The target is a carboxymuconolactone decarboxylase family protein from Miltoncostaea.

Target sequence: MTTTPSGDARLDRGRELAEQHLGEGVIERWRGVSPALEELTSAFGFADLWGRPGLSRRDRSIVAMAITATLRAEPQLGWHVRGALGAGVTPDEVREVLIAVSGLAGFPAAWTALEVAEPILAEHAAGSADGGGDAG

Starting minibinder sequence: MTSQEKLTEALKRAWRLAGFGDGDDEAADIAASSFAQAVIARIQRDIDDGDEESAERFLDLYNALLEENGFEPVTLDEIRALRN

In silico complex, binder last:
């Protein structure tokens, strides 16, 4: 268990949303850099912003992939691709988002983004086909 | 530097260290300044709503981040003064 209840409901909800989207270990990783950044990101960035009901988790994941691909934030793109798959975005839809980046932000950013995403998409597809096996 | 500019710089530095990009281009500045503005607006709304506990909590987190990055902390009165 990478998240321990803090007694602060907003922070706890934010941490839960962050791990749901970005994976186990993200809170520990952020705290290793800056506990204040982690708590601000969790309590505000996730609980108050990411958790807003106006866009679905799926749609927010699409926005996040497009932004991180455009900015060439490769580690963050990888996390958002995984989160998008967990929110019900399909591998084909992920590819469509990253292809759209080529027309709006330039081909090199889109190519790099696809190179980041494709191993993750292959892992997801193999897991779905094998019932959880990691076939590469 | 204004209080908002300090918060923007602190966010950029911390995000870079946490792996949220390279941290020194126009895109990073826009992302950090937008997030800083949103946090400030949240604190101001909490003050206006009389939710001092929430306002102080977010201010404490923001000040911890500023201090980790070598900036002097800000007060609730300074945040009030930034009203937009």
């Amino acid at each position: 268990m990478t998240t321990t209840p803090s007694g602060d409901a907003r922070l706890d909800r934010g941490r839960e949303l962050a791990e749901q989207h970005l994976g186990e270990g993200v809170i520990e990783r952020w705290r290793g850099v800056s506990p204040a950044l982690e708590e601000l990101t969790s309590a505000f960035g996730f609980a108050d912003l990411w958790g807003r009901p106006g866009l679905s988790r799926r749609d927010r994941s699409i926005v996040a992939m497009a932004i991180t691909a455009t900015l060439r934030a490769e580690p963050q793109l990888g996390w958002h691709v995984r989160g998008a798959l967990g929110a019900g975005v399909t591998p084909d839809e992920v590819r469509e988002v990253l292809i759209a980046v080529s027309g709006l932000a330039g081909f090199p950013a889109a190519w790099t983004a696809l190179e980041v995403a494709e191993p993750i998409l292959a892992e997801h597809a193999a897991g779905s086909a094998d019932g959880g096996g990691d076939a590469g | 530097m204004t209080s908002q500019e300090k918060l923007t710089e602190a966010l950029k530095r911390a995000w870079r260290l946490a792996g949220f990009g390279d941290g020194d281009d126009e895109a990073a500045d826009i992302a950090a300044s937008s997030f800083a503005q949103a946090v400030i607006a949240r604190i101001q709304r909490d003050i206006d709503d009389g939710d001092e506990e929430s306002a102080e909590r977010f201010l404490d987190l923001y000040n911890a981040l500023l201090e980790e990055n070598g900036f002097e902390p800000v007060t609730l009165d300074e945040i009030r003064a930034l009203r937009n």

Every structure and outcome here is a computed prediction, plausible but untested by experiment.

Does phenylalanine in place of the binder's Arg57 improve recognition of the target? Yes, predicted recognition improves, and this design becomes the baseline. Arginine forms a salt bridge with target Asp8 but also brings its positive charge near target Arg10. The neutral ring, on helix 3, lies against target Gly7, Arg10 and Ala43, so added packing and relief from repulsion probably outweigh the lost bridge.

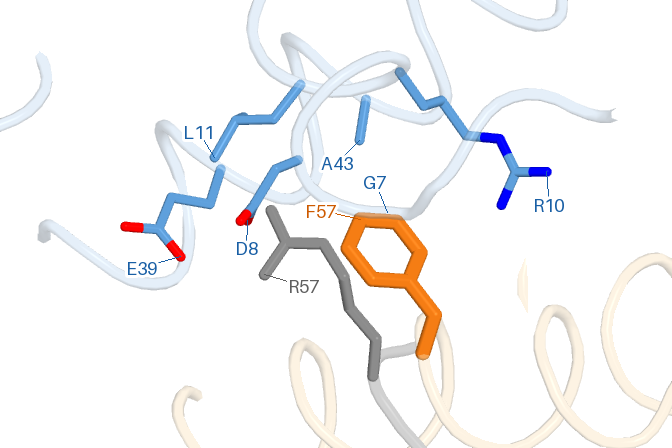
Phenylalanine (orange) in place of Arg57 (gray), with target residues including Gly7, Asp8, Arg10 and Ala43 in blue. The close-ups each come from a single predicted structure, whose polar contacts are dashed; a bond that most other predictions lack is treated as absent in the text.

With tyrosine in place of Trp15 and arginine in place of Leu17, is the binder expected to keep, gain or lose binding? It is likely to gain, and both helix 1 substitutions carry forward. Tyrosine retains the contact with target Leu37, while arginine only grazes target Val33 and Ser34. In the following loop, binder Gly21 gains a backbone hydrogen bond to target Gln76 and binder Asp22 meets target Pro75, so the benefit may be indirect.

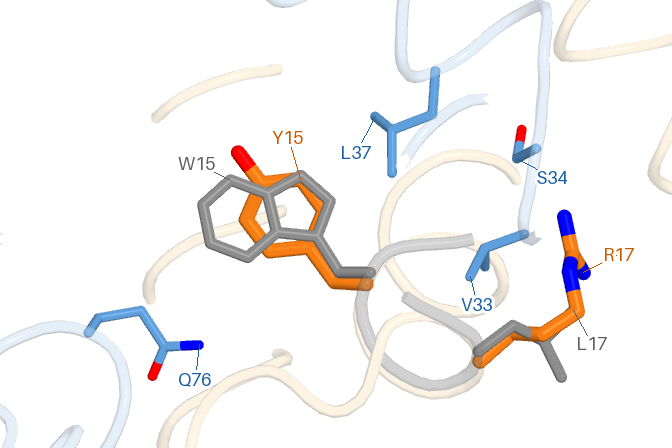
Tyrosine in place of Trp15 and arginine in place of Leu17, with target Val33, Ser34 and Leu37.

What do isoleucine in place of Ala14, arginine in place of Tyr15 and leucine in place of Phe57 do to the strength of the complex? They greatly weaken it in the model, and the baseline stands. Isoleucine adds contact with target Ser34, but arginine lets go of target Leu37 and leucine merely brushes target Arg10. The loop's new contacts also vanish. Removing two aromatic rings is a plausible cause.

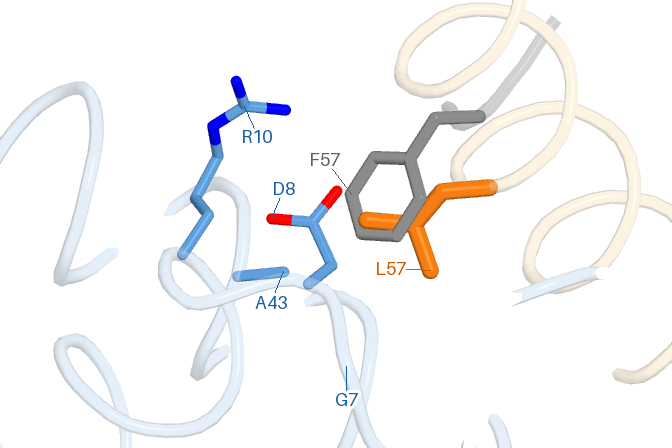
Leucine in place of Phe57, with target Gly7, Arg10 and Ala43.

How does predicted affinity change with glycine in place of Asp22, lysine in place of Arg42 and tyrosine in place of Phe58? It rises, and all three join the baseline. Tyrosine keeps the ring against target Arg10, Ala43 and Phe44 and adds hydrogen bonds to target Asp48 and the Ala43 backbone. These may compensate for lysine giving up the Asp48 salt bridge and glycine drawing back from target Pro75, though this step cannot apportion credit.

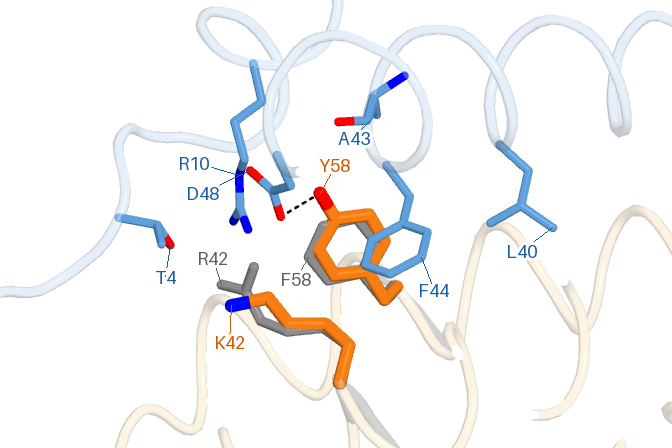
Tyrosine in place of Phe58 and lysine in place of Arg42, with target Arg10, Ala43, Phe44 and Asp48.

Do tryptophan in place of Tyr15 and valine in place of Leu65 damage binding? They do; predicted binding suffers, and neither is kept. The shorter valine still reaches target Ala36 and Leu40 but misses Leu37, which tryptophan only skims. Binder Phe20 picks up that leucine as the loop's contacts rearrange, apparently without making up the loss.

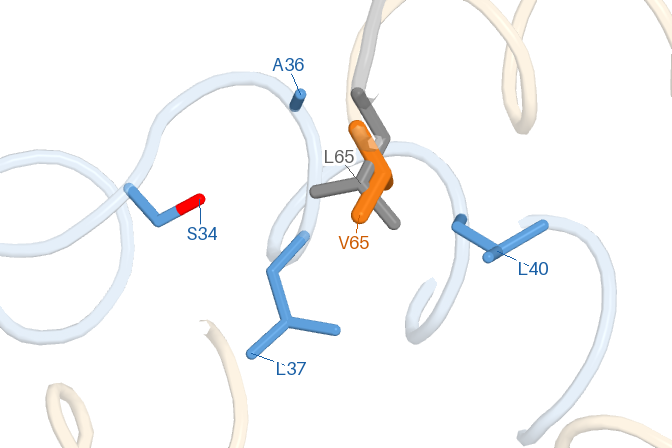
Valine in place of Leu65, with target Ala36, Leu37 and Leu40.

Is complex formation favoured or disfavoured by threonine in place of Gly21, tyrosine in place of Ser54 and phenylalanine in place of Tyr58? It is predicted to be strongly disfavoured, so the baseline stays. Each substitution removes hydrogen bonding to the target: Gly21's to Gln76, Ser54's to Arg10, and Tyr58's to Ala43 and Asp48. The new tyrosine reaches target Thr4 and bonds to the backbone of target Pro5, seemingly a poor exchange.

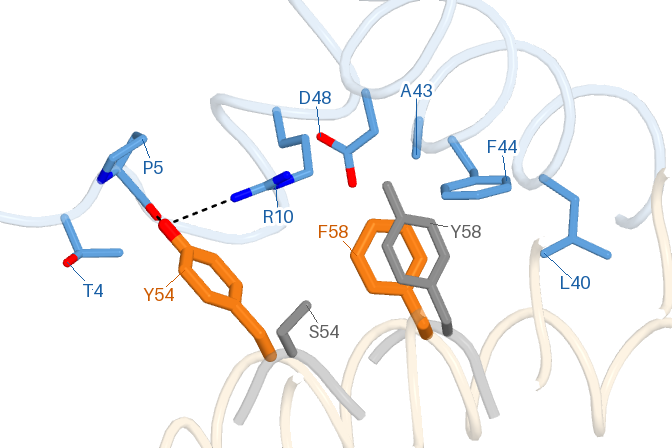
Phenylalanine in place of Tyr58 and tyrosine in place of Ser54, with target Pro5, Arg10, Ala43 and Asp48.

Do isoleucine in place of Ala18, methionine in place of Ala38 and tryptophan in place of Asp49 improve recognition? No, modelled recognition worsens, and they are dropped. Isoleucine sits more snugly on target Val33 and Leu37, methionine extends to target Leu49, and tryptophan finds no lasting partner. Binder Ile30 loses target Leu71, but the contacts do not clearly explain the decline.

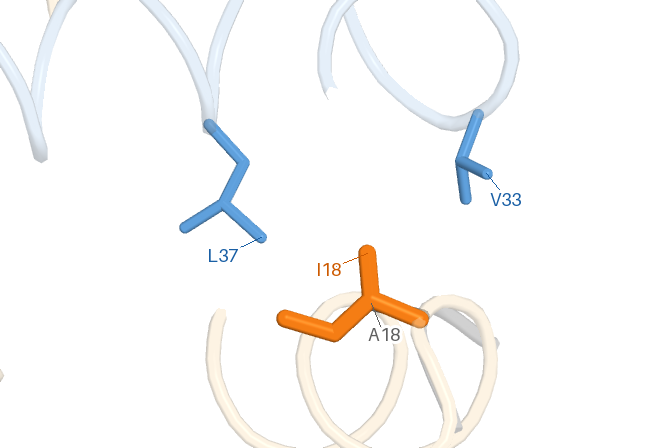
Isoleucine in place of Ala18, with target Val33 and Leu37.

Should we expect asparagine in place of Phe20 and isoleucine in place of Phe35 to keep, gain or lose binding? A large loss is likely, and the baseline remains. The loop's Phe20 rests against target Ala73 and Gln76, while Phe35 on helix 2 covers target Leu40, Phe44 and Gly45. Their smaller replacements hardly reach the target, and binder Gly21 loses its hydrogen bond. Broad rings appear to suit these surfaces better.

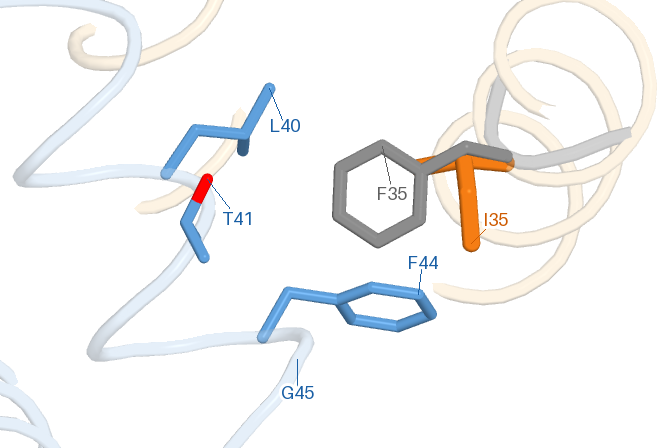
Isoleucine in place of Phe35, with target Leu40, Phe44 and Gly45.

What happens to the strength of the complex with valine in place of Tyr15, isoleucine in place of Ala18 and asparagine in place of Phe20? The modelled complex weakens, so none is retained. Isoleucine nestles against target Trp30, Val33 and Leu37, but valine scarcely meets Leu37 and asparagine abandons target Ala73 and Gln76. With binder Gly21's hydrogen bond also gone, the losses seem to dominate.

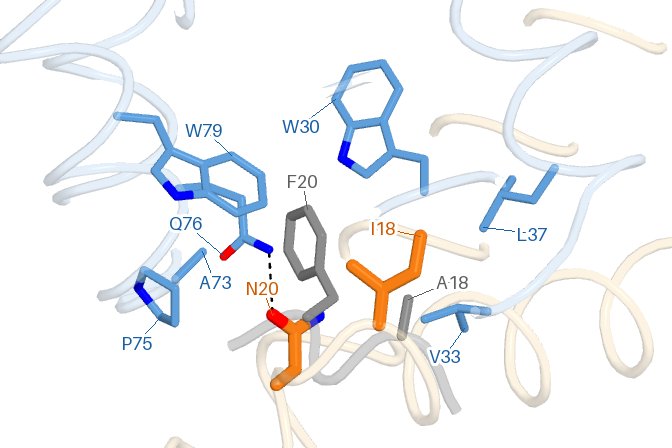
Isoleucine in place of Ala18 and asparagine in place of Phe20, with target Trp30, Val33, Leu37 and Gln76.

What change in predicted affinity follows from isoleucine in place of Asp49 and leucine in place of Glu68? It falls sharply, and the baseline holds. Binder position 49 has no steady contact either way. Glu68, on helix 3, hydrogen bonds to target Ser34 and the backbone of target Ala36, which leucine's hydrocarbon side chain cannot do. That is the likelier cause, and binder Leu65 also slips off target Leu37.

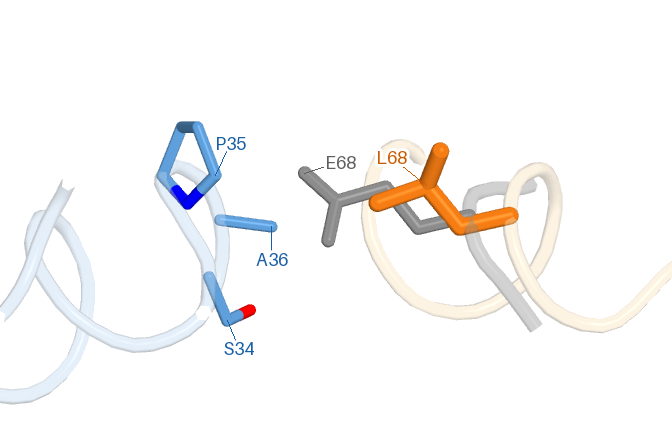
Leucine in place of Glu68, with target Ser34, Pro35 and Ala36.

Is binding damaged by isoleucine in place of Phe20, glutamate in place of Asp49 and valine in place of Leu82? It is; computed binding suffers, and the variant is set aside. Of these positions only 20 touches the target, and isoleucine there makes only glancing contact with target Ala73 and Gln76. Binder Arg17, Gly21 and Ile30 lose contacts too, suggesting a disturbance around the loop.

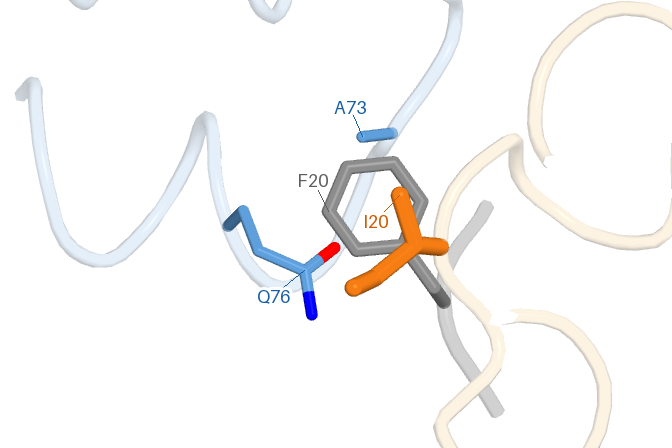
Isoleucine in place of Phe20, with target Ala73 and Gln76.

Do tryptophan in place of Tyr15 and methionine in place of Gly19 favour or disfavour complex formation? They disfavour it in the prediction and are discarded. Methionine settles against target Gln76, but binder Gly21 loses its bond to that residue and binder Phe20 leaves target Ala73. Tryptophan again has little hold on target Leu37. Either that looser fit or the loss of a flexible loop glycine could be responsible.

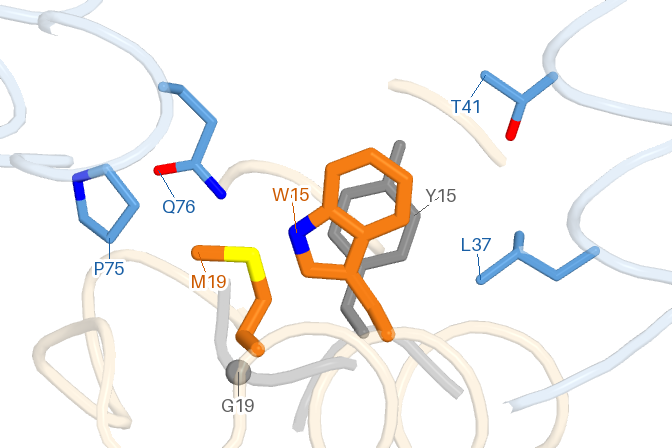
Methionine in place of Gly19 and tryptophan in place of Tyr15, with target Leu37, Pro75 and Gln76.

Is recognition improved by isoleucine in place of Phe20 and valine in place of Ile79? No, predicted recognition worsens, leaving the baseline unchanged. Binder position 79, on helix 4, makes no steady contact, so suspicion falls on the loop. There isoleucine loses target Ala73 and only grazes target Gln76, and binder Gly21's hydrogen bond disappears.

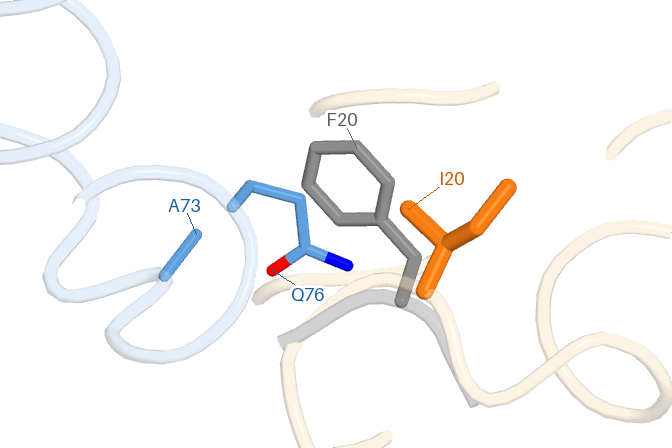
Isoleucine in place of Phe20, beside target Ala73 and Gln76.

Would a variant with tryptophan in place of Ala14, isoleucine in place of Tyr62 and methionine in place of Glu68 keep, gain or lose binding? It is likely to lose a great deal and is not adopted. The model cannot place this binder reliably, so its new contacts are unknown. In the baseline, Ala14 meets target Leu37, Tyr62 meets target Leu40 and Glu68 supplies hydrogen bonds, making crowding, lost packing and lost bonding all possible causes.

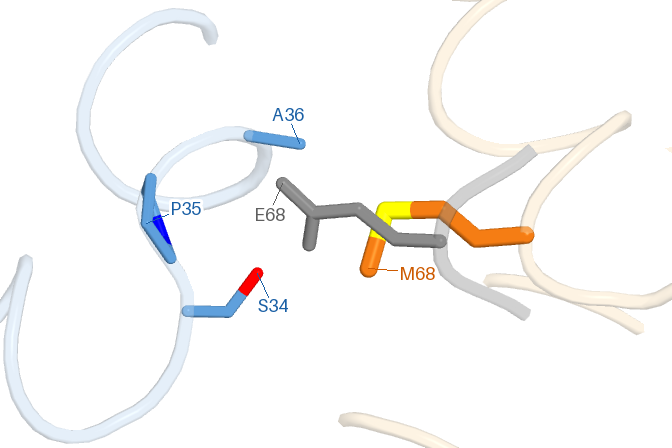
Methionine in place of Glu68, with target Ser34, Pro35 and Ala36.

What do valine in place of Ala27 and serine in place of Ala81 do to the strength of the complex? They are predicted to strengthen it, and both enter the baseline. On helix 2, Ala27 only brushes target Leu71, whereas the larger valine rests on target Ala73, although binder Ile30 loses its contact with Leu71. The serine has no steady target contact, so the new nonpolar pairing is the more plausible contributor.

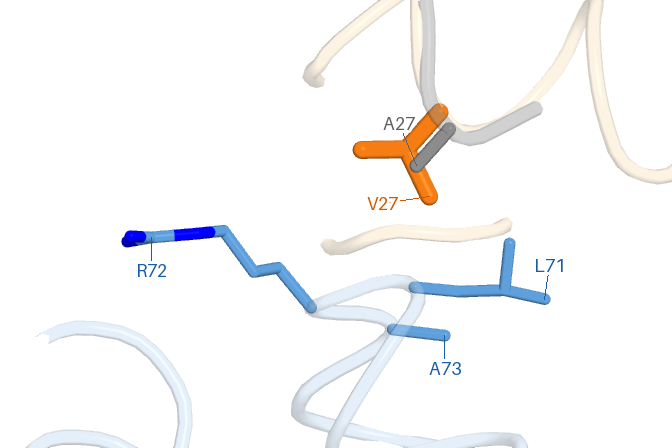
Valine in place of Ala27, with target Leu71, Arg72 and Ala73.

How does predicted affinity respond to threonine in place of Asp51 and leucine in place of Glu68? It falls steeply, and neither substitution survives. No reliable bound arrangement emerges to explain why. Still, Asp51 only skims target Arg10 in the baseline, so removing Glu68's hydrogen bonds is the stronger suspect.

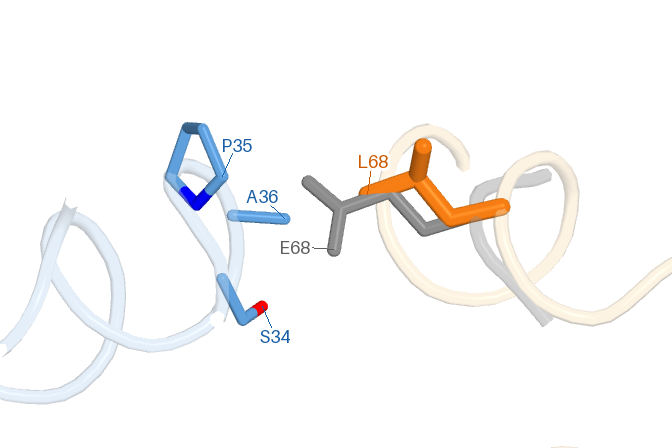
Leucine in place of Glu68, with the variant laid onto the earlier design's pose beside target Ser34 and Ala36.

Do isoleucine in place of Phe20 and threonine in place of Ile30 harm binding? They do; modelled binding suffers, and the baseline is kept. Threonine, like the residue it replaces, hardly reaches target Leu71, which binder Val27 now contacts. Isoleucine at position 20 holds target Gln76 but loses target Ala73. Binder Gly21 keeps its hydrogen bond in this step, suggesting that the ring's own packing matters.

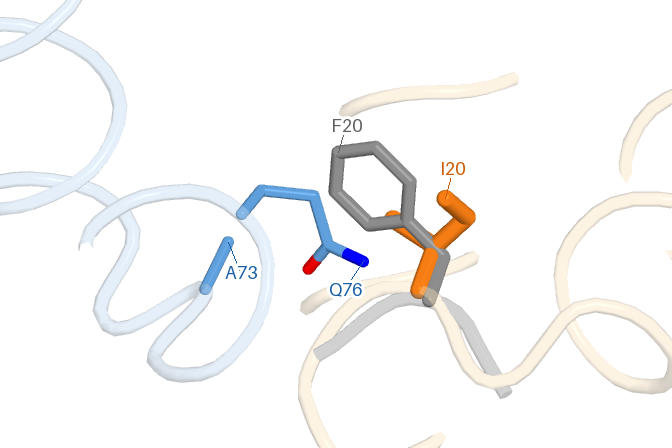
Isoleucine in place of Phe20, near target Ala73 and Gln76.

Is complex formation favoured or disfavoured by alanine in place of Ser3, isoleucine in place of Phe20 and glutamate in place of Asp29? It is heavily disfavoured in the model, and none carries forward. Isoleucine again misses target Ala73, while the other two positions lack steady contacts before and after. The binder even gains contacts with target Val33 and Leu40, so the size of the drop is unexplained.

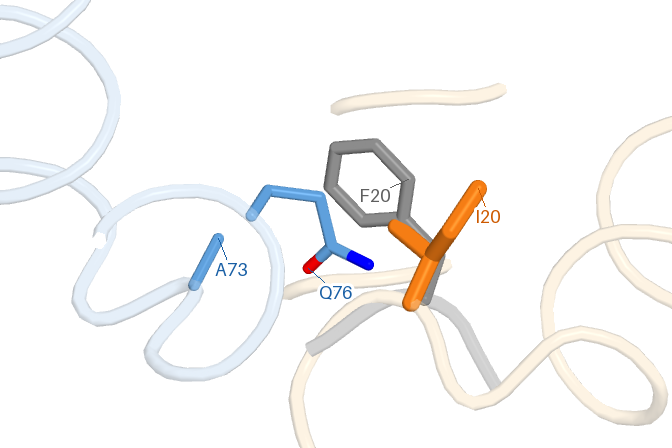
Isoleucine in place of Phe20, shown with target Ala73 and Gln76.

The best design carries Tyr15, Arg17, Gly22, Val27, Lys42, Phe57, Tyr58 and Ser81 as its substitutions. It is predicted to bind far better than the starting design, with a confidently modelled interface.

Final sequence: MTSQEKLTEALKRAYRRAGFGGGDDEVADIAASSFAQAVIAKIQRDIDDGDEESAEFYLDLYNALLEENGFEPVTLDEIRSLRN

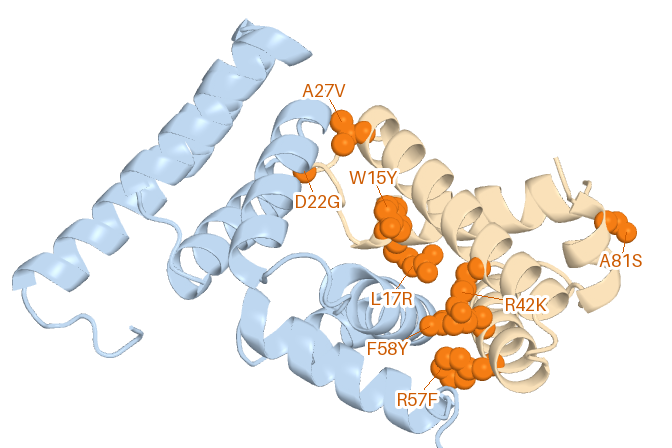
The whole final complex, with the target pale blue, the binder pale orange and side chains that differ from the start as orange spheres.

The predictions favour a binder that covers the target's Leu37, Leu40, Ala43 and Phe44 with aromatic and nonpolar side chains, here chiefly Tyr15, Phe35, Phe57, Tyr58, Leu61, Tyr62 and Leu65. Beside target Arg10, a neutral ring at position 57 does better than a positive charge, the only preference tested by a lone substitution. At target Ala73 and Gln76, the favoured arrangement is phenylalanine at binder position 20, flanked by glycines, with valine at 27.

They also favour well-placed hydrogen bonds: binder Tyr58 to target Asp48 and the Ala43 backbone, binder Glu68 to target Ser34 and the Ala36 backbone, binder Ser54 to target Arg10, and the binder's Gly21 backbone to target Gln76. The changes to avoid, on this computed evidence, are giving up the rings at binder positions 15, 20, 35 and 57, shortening Leu65 and making position 68 nonpolar. Extra bulk at binder positions 14, 18, 19 or 38 appears only in designs predicted to be poorer, even where it adds contact.